User: The target is the copper chaperone PCu(A)C from a Gammaproteobacteria bacterium: MKSFLLSLLLCSWSLLACADPAIQVENAWVREAPPGAQMMAAYMTLKNTGSSDVTLENITSPTFRMVMLHKSVIVDGVARMSHQDSLPIPAGTSVALEPGSYHLMMPAPEQRLHSGDLVEFNLQFADGGTVRVQAIVRKKP

The starting binder is a nanobody: QVQLVESGGGLVQAEGSLRLSCLVSGDVNDYYIIGWYRQAPGKQREFVARIFFDGSLEYADSVRGRFTISKDNSKKTLYLQMGSLQPEDTAVYYCRLQSRNIYWGQGTQVTVSS

Modelled complex:
Amino acid sequence: MKSFLLSLLLCSWSLLACADPAIQVENAWVREAPPGAQMMAAYMTLKNTGSSDVTLENITSPTFRMVMLHKSVIVDGVARMSHQDSLPIPAGTSVALEPGSYHLMMPAPEQRLHSGDLVEFNLQFADGGTVRVQAIVRKKP
Amino acid sequence: QVQLVESGGGLVQAEGSLRLSCLVSGDVNDYYIIGWYRQAPGKQREFVARIFFDGSLEYADSVRGRFTISKDNSKKTLYLQMGSLQPEDTAVYYCRLQSRNIYWGQGTQVTVSS
């Protein structure tokens, strides 16, 4: 009986020593859009704290009918937007979704969002892992 | 529940043409991206062409000018008209729809002989 309790503690200690989440999300926000805007943008920083590369494959939200990943690039002095099917995040690195770089684009919801509202995003990774994110609506960074 | 069914693949000689179809069934909202991808043996699946919900188009550089993507909303069908086919275009071609979720078809084989 005492040896069994010790074995359970060792197993529990091993489970409690599980690694930190592979992806940590920082500074998630949605830009408040003026009335009548058809598209909204969202931003966040994705930090891979794990030892393996991961790939973001899809983003969903109960607030939005669709979430797209876009990349802004300058080609011959002209800004272009490029849709991205996925976003690789190498081990030990951070990727910022920020104005002028990668960002999220969404069709504006029927019910208008205002500064202070909370939006949930669900990040879906190639390995089947998911990360839930709360973002705040605000007018500026 | 969205289903995508490709058809129109086959064997064709170099410089030939094929037209692929992708029938879309199920409930799809008005905001989606739909396109074609392909996977040659031993290679990663790669983007070919897509249509955004605003009607704008995008092509991979390797197919620009040779392939034309289009859709017929009344028939719920996506098309890929492939011209000037080369052996390097040999692959399984997949239809992909991205909406709230991502959906793939089963693929259709295209084989271009020299």

Where does it sit?

Model: On target strands and loops around R65, M66, M68, H83 and D85, flanked by N58 and P107. Numbering is sequential along each chain, not an antibody scheme. All structures and binding effects here are computed predictions, with no experimental measurements behind them.

User: Take binder mutations I33A, R50K and F52Y. In CDR1, I33 packs against target M66, M68 and H83. In CDR2, R50 and F52 touch that histidine, and R50 forms a salt bridge with target D85.

Model: The result is a large predicted loss, with no reliable pose. Alanine may leave a hollow beside the methionines, but three mutations share the blame.

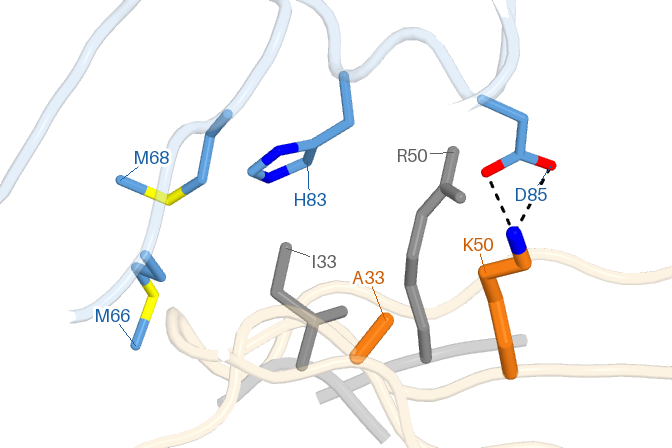
R50K and I33A near target M66, M68, H83 and D85, with old side chains gray, new ones orange and target residues blue. Only one of the repeated predictions is pictured each time, with dashes for its possible hydrogen bonds; some don't hold up in repeat predictions, and the text doesn't count them.

User: What about N29R, Y31V and I102V? In CDR1, N29 grazes target R65, while Y31 lies against target R65, M66 and P107. In CDR3, I102 touches target N58.

Model: A large loss is predicted, and the binder cannot be confidently placed. The added arginine could repel target R65, and both valines offer less packing surface.

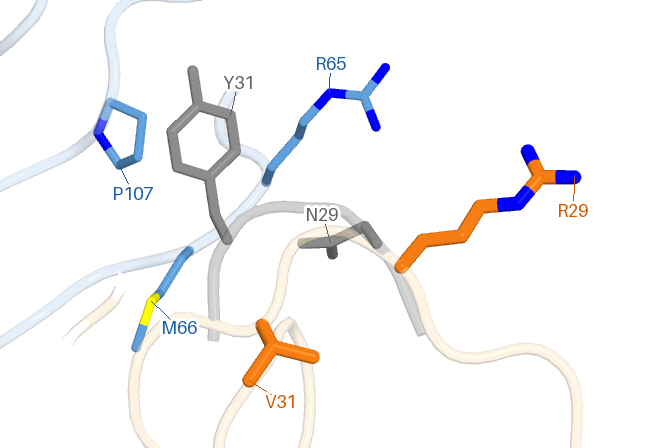
Y31V and N29R, laid onto the earlier pose, near target R65, M66 and P107.

User: And N29T with R50K? N29 brushes target R65; R50 meets target H83 and D85.

Model: This design suffers a large predicted loss. T29 has no stable contact, while K50 keeps the salt bridge and hydrogen-bonds to target H83. Arginine's flat end may pack better against histidine, though that mutation is not isolated.

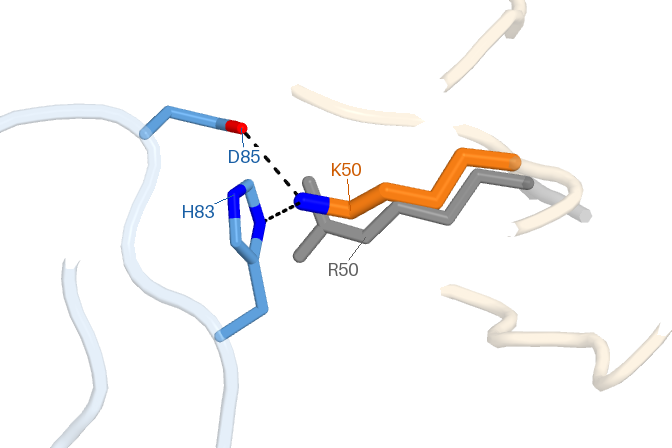
R50K beside target H83 and D85.

User: Y31F and F52P? Y31 covers target R65, M66 and P107, and F52 rests on target H83.

Model: They bring a large predicted loss. F31 keeps target R65 and P107 but misses M66, and P52 makes no lasting contact. Proline removes a ring and may distort CDR2.

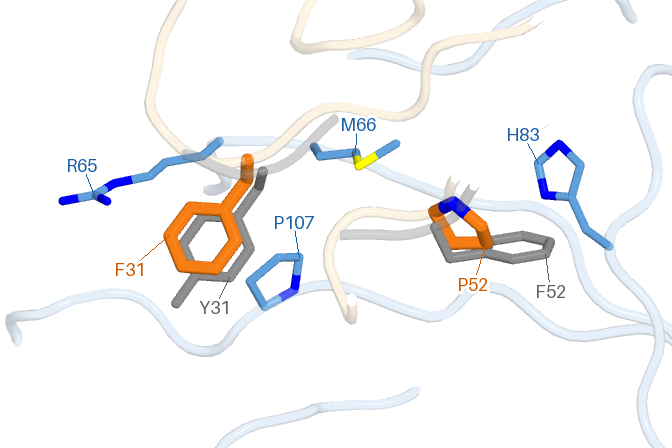
Y31F and F52P with target R65, M66, H83 and P107.

User: In CDR3, what do R96Y, R100K and I102R do? R96 pairs with target D85, R100 hydrogen-bonds to the target backbone at S61 and F64, and I102 touches target N58.

Model: The predicted loss is large, and no trustworthy pose emerges. Tyrosine cannot form the salt bridge, and lysine is probably poorer at spanning two backbone sites.

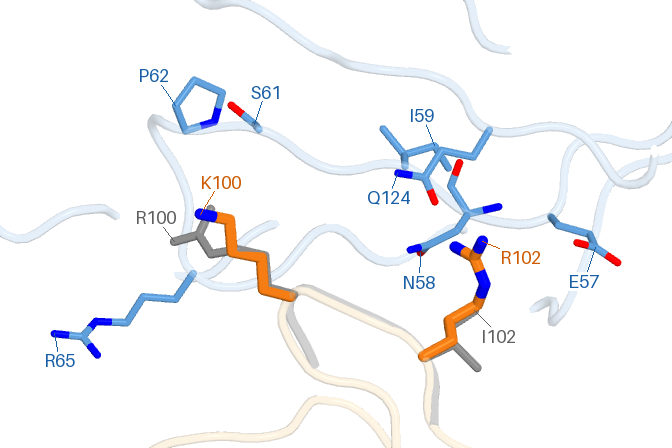
R100K and I102R, laid onto the earlier pose, near target N58, S61 and R65.

User: How about R50Q and Q98M? R50 engages target H83 and D85. In CDR3, Q98 touches target M66 and hydrogen-bonds to target H83.

Model: Again a large predicted loss, with the placement uncertain. Removing both a charge and a hydrogen-bonding group plausibly weakens this polar patch.

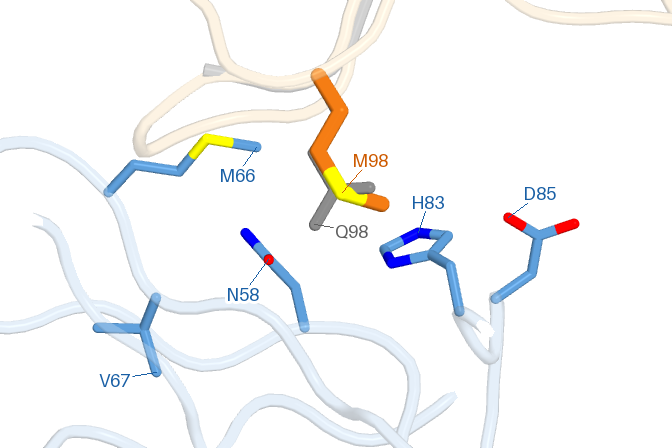
Q98M, laid onto the earlier pose, near target M66, H83 and D85.

User: Suppose N29S accompanies Y31F. N29 skims target R65, and Y31 spans target R65, M66 and P107.

Model: That gives a predicted loss. S29 has no consistent contact, and F31 again misses target M66. The drop is smaller than when Y31F came with F52P, suggesting the proline added harm there.

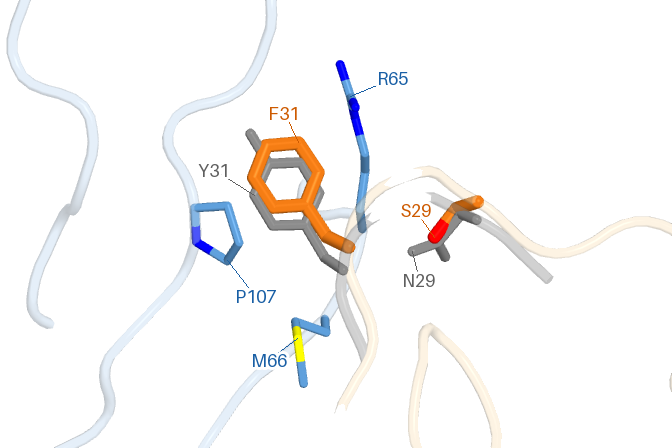
Y31F and N29S near target R65, M66 and P107.

User: Y32F, F53Y and Q98K? In CDR1, Y32 grazes target M66. In CDR2, F53 packs against target M39, M66 and M68. Q98 contacts target M66 and H83.

Model: A predicted gain makes this the running best, with all three carried forward. F32 and Y53 keep their predecessors' contacts. K98 still touches target M66 but trades H83 for hydrogen bonds to N58 and the V67 backbone, while binder R100 picks up target T60. Lysine's reach may explain the gain, though it is not tested alone.

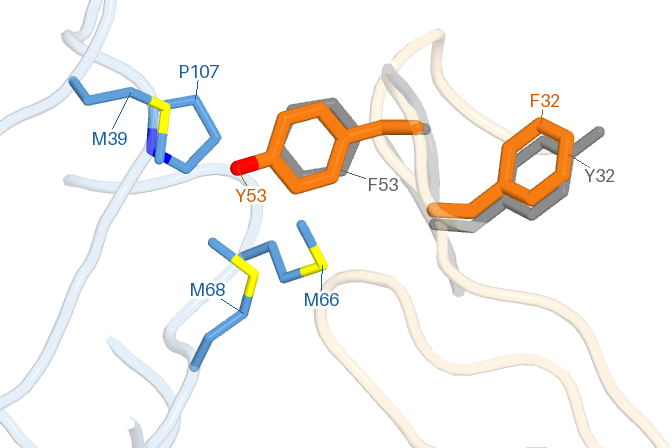
F53Y and Y32F with target M39, M66, M68 and P107.

User: On that background, N29Y, Y31H and I33L? N29 grazes target R65, Y31 now touches target R65 and P107, and I33 target M66 and M68.

Model: Together they produce a predicted loss. Y29 remains marginal, H31 keeps only target P107, and L33 shifts to target M68 and H83. Binder K98 loses target M66, and binder R100 its bonds to target S61 and F64, so reshaping CDR1 may unsettle CDR3.

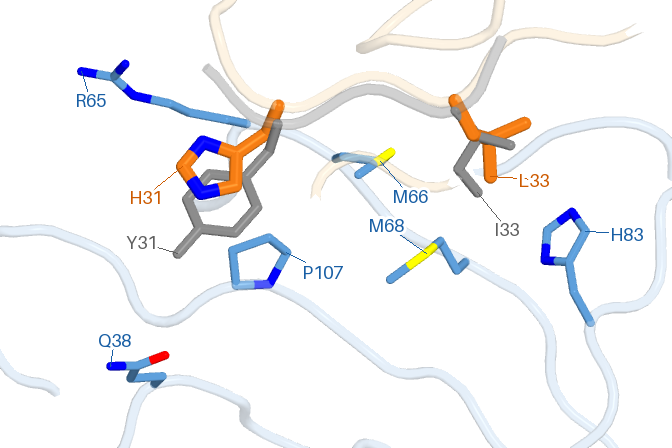
I33L and Y31H near target R65, M66, M68, H83 and P107.

User: F52W, Y53G and R100D? F52 touches target H83, and Y53 the three methionines. R100 contacts target N58, T60 and the backbone of S61, F64 and R65.

Model: Predictions show a large loss. W52 keeps target H83, G53 loses steady contact, and D100 retains only a backbone bond with target R65. Binder N101 picks up target N58 and T60, but binder R96 loses its salt bridge, among other contacts. Aspartate likely fails to replace arginine's hydrogen-bond donors.

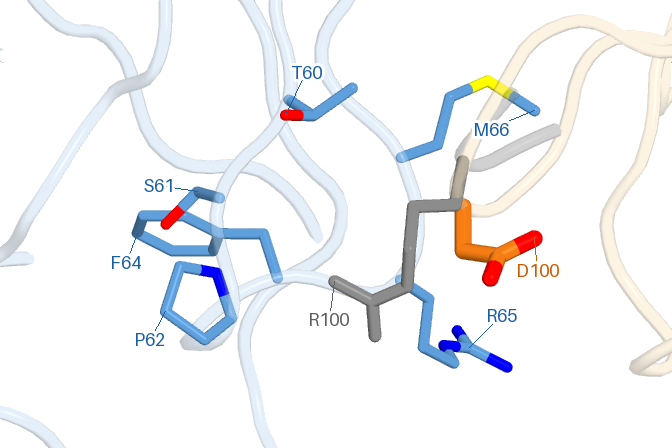
R100D beside target T60, S61, F64 and R65.

User: What of R96P and I102M? R96 pairs with target D85; I102 rests on target N58.

Model: They yield a large predicted loss and no dependable pose. Proline removes the charge and could disrupt the base of CDR3.

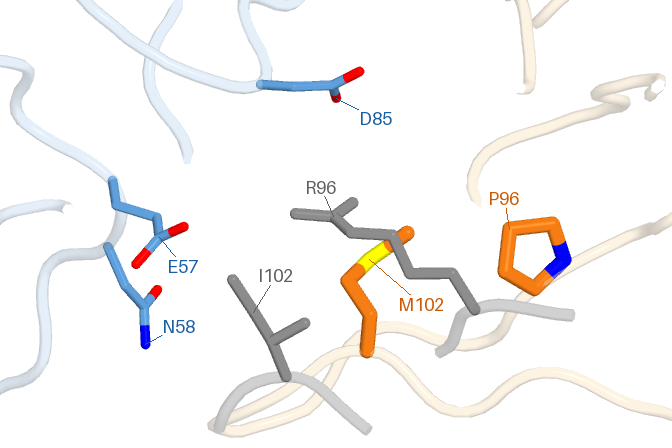
I102M and R96P with target E57, N58 and D85.

User: D30S and K98R? In CDR1, D30 brushes target R65. K98 reaches target N58, M66 and the V67 backbone.

Model: Here the predicted loss is large. S30 stays peripheral, R98 keeps target N58 and M66 but not V67, and binder R100 leaves target T60. Arginine may be too bulky, or the missing acid near target R65 may matter.

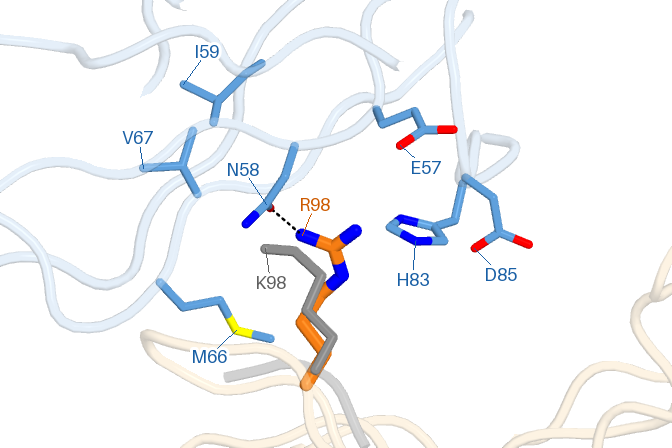
K98R near target N58, M66 and V67.

User: Y31E, F32D and S99D? Y31 touches target R65 and P107. F32 grazes target M66, and CDR3's S99 grazes target R65 and M66.

Model: This comes out as a large predicted loss. E31 forms a salt bridge with target R65 but gives up the ring's packing, and both aspartates stay marginal. Charges probably fit poorly so near target M66.

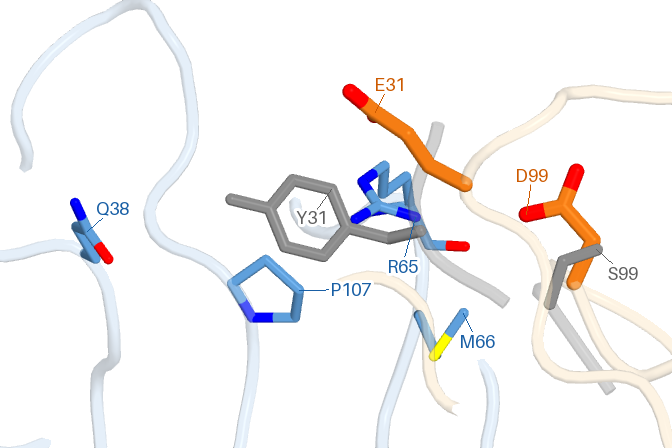
Y31E and S99D near target R65, M66 and P107.

User: Y31W, Y53H and S99I? Y31 touches target R65 and P107, Y53 the methionines, and S99 skims target R65 and M66.

Model: Predicted binding is about unchanged, so the running best stays. W31 packs against target M39 and P107, H53 has no stable contact, and I99 remains peripheral. Binder R100 loses its backbone bond to target R65. The larger ring may offset these losses.

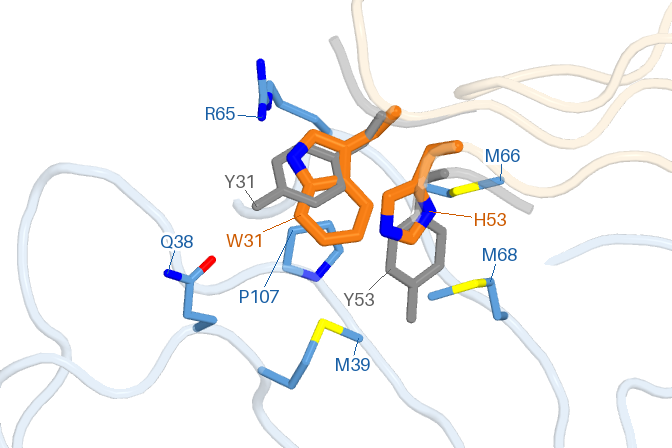
Y31W and Y53H with target M39, M66, M68 and P107.

User: N29D and D30E? Both old residues only brush target R65.

Model: The pair earns a predicted gain and joins the running best. Both acids pack against target R65 and form salt bridges with it, although binder I33 loses target M66 and binder R100 its backbone bond to target R65. Unlike Y31E, they add charge pairing while sparing the ring, which likely helps.

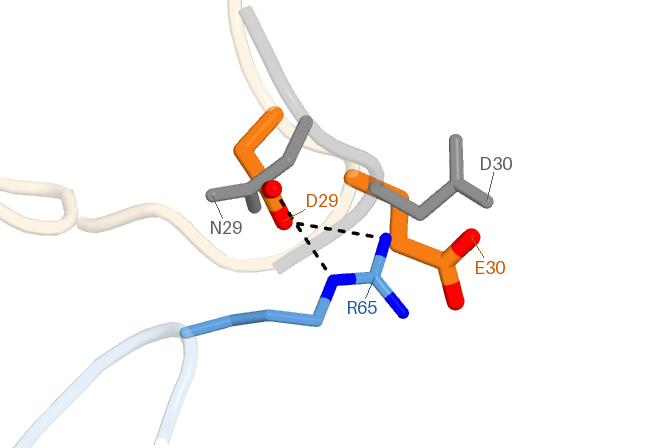
N29D and D30E beside target R65.

User: F32Y and D54F? F32 grazes target M66, and D54, in CDR2, has no regular target contact.

Model: A predicted gain follows, and both enter the running best. Restored Y32 remains marginal, while F54 packs against target M68. Binder F52 also gains target M68, Y53 reaches target P107, and binder E58 hydrogen-bonds to the target H83 backbone. A ring probably suits methionine's nonpolar surface better than an acid.

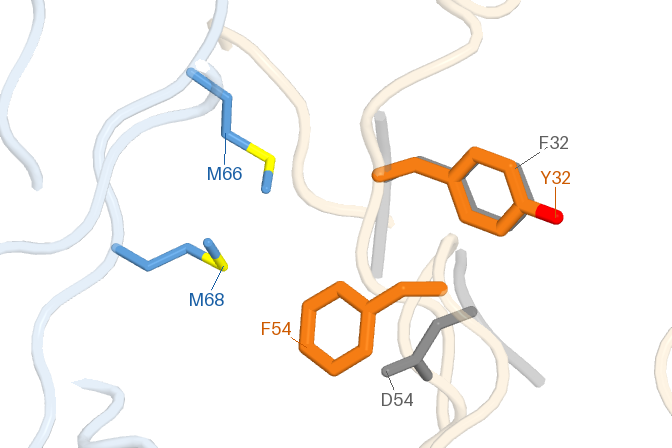
F32Y and D54F near target M66 and M68.

User: I33L and R100L? I33 now touches target M66, M68 and H83. R100 contacts target N58, T60 and the S61 and F64 backbone.

Model: The predictions give a loss. L33 again misses target M66. L100 keeps target N58 and T60, but its side chain cannot hydrogen-bond to S61 or F64. Either omission could contribute.

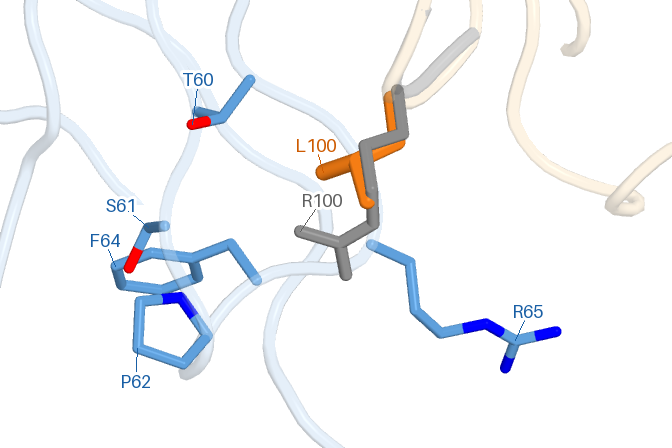
R100L near target T60, S61 and F64.

User: E30D and Y31I? E30 packs and pairs with target R65, and Y31 covers target R65, M66 and P107.

Model: These lead to a predicted loss. D30 keeps the salt bridge without the packing, and I31 keeps all three partners. Binder F52 loses target M68, while binder R100 regains its backbone bond to target R65. Smaller side chains may fit less snugly, but the contacts do not settle it.

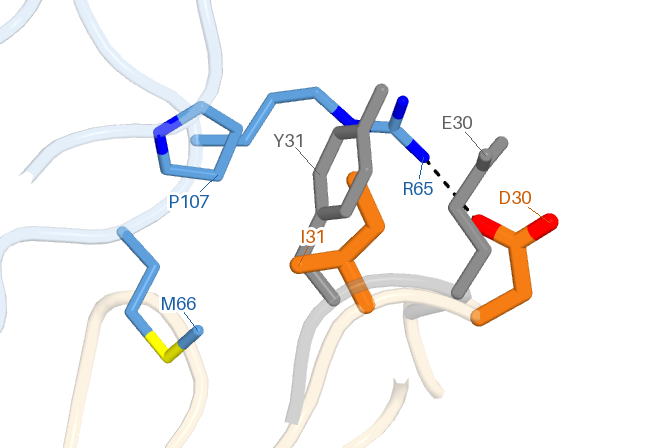
Y31I and E30D with target R65, M66 and P107.

User: Which design is best overall?

Model: The one carrying N29D, D30E, F53Y, D54F and Q98K, with a large predicted gain over the start and a confidently modelled interface: QVQLVESGGGLVQAEGSLRLSCLVSGDVDEYYIIGWYRQAPGKQREFVARIFYFGSLEYADSVRGRFTISKDNSKKTLYLQMGSLQPEDTAVYYCRLKSRNIYWGQGTQVTVSS

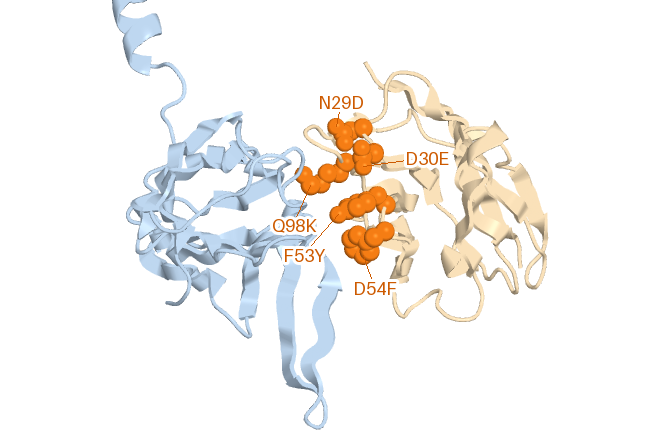
The final complex, target pale blue and binder pale orange, with side chains that differ from the start as orange spheres.

User: What does this target want from a binder?

Model: The predictions favor acids at binder positions 29 and 30 facing target R65, and a large ring at 31 against target P107. They favor I33 and aromatics at 52 to 54 over the patch formed by target M66, M68, H83 and P107. Binder R50 and R96 pair with target D85, supported by a hydrogen bond from framework Y37. Binder K98 and R100 donate hydrogen bonds to the target backbone, and I102 packs against target N58.

They disfavor shrinking 31 or 33, crowding acids near target M66, prolines at 52 or 96, and even swapping lysine and arginine at 50, 98 or 100. Because every design combines mutations, each single-position preference remains an inference.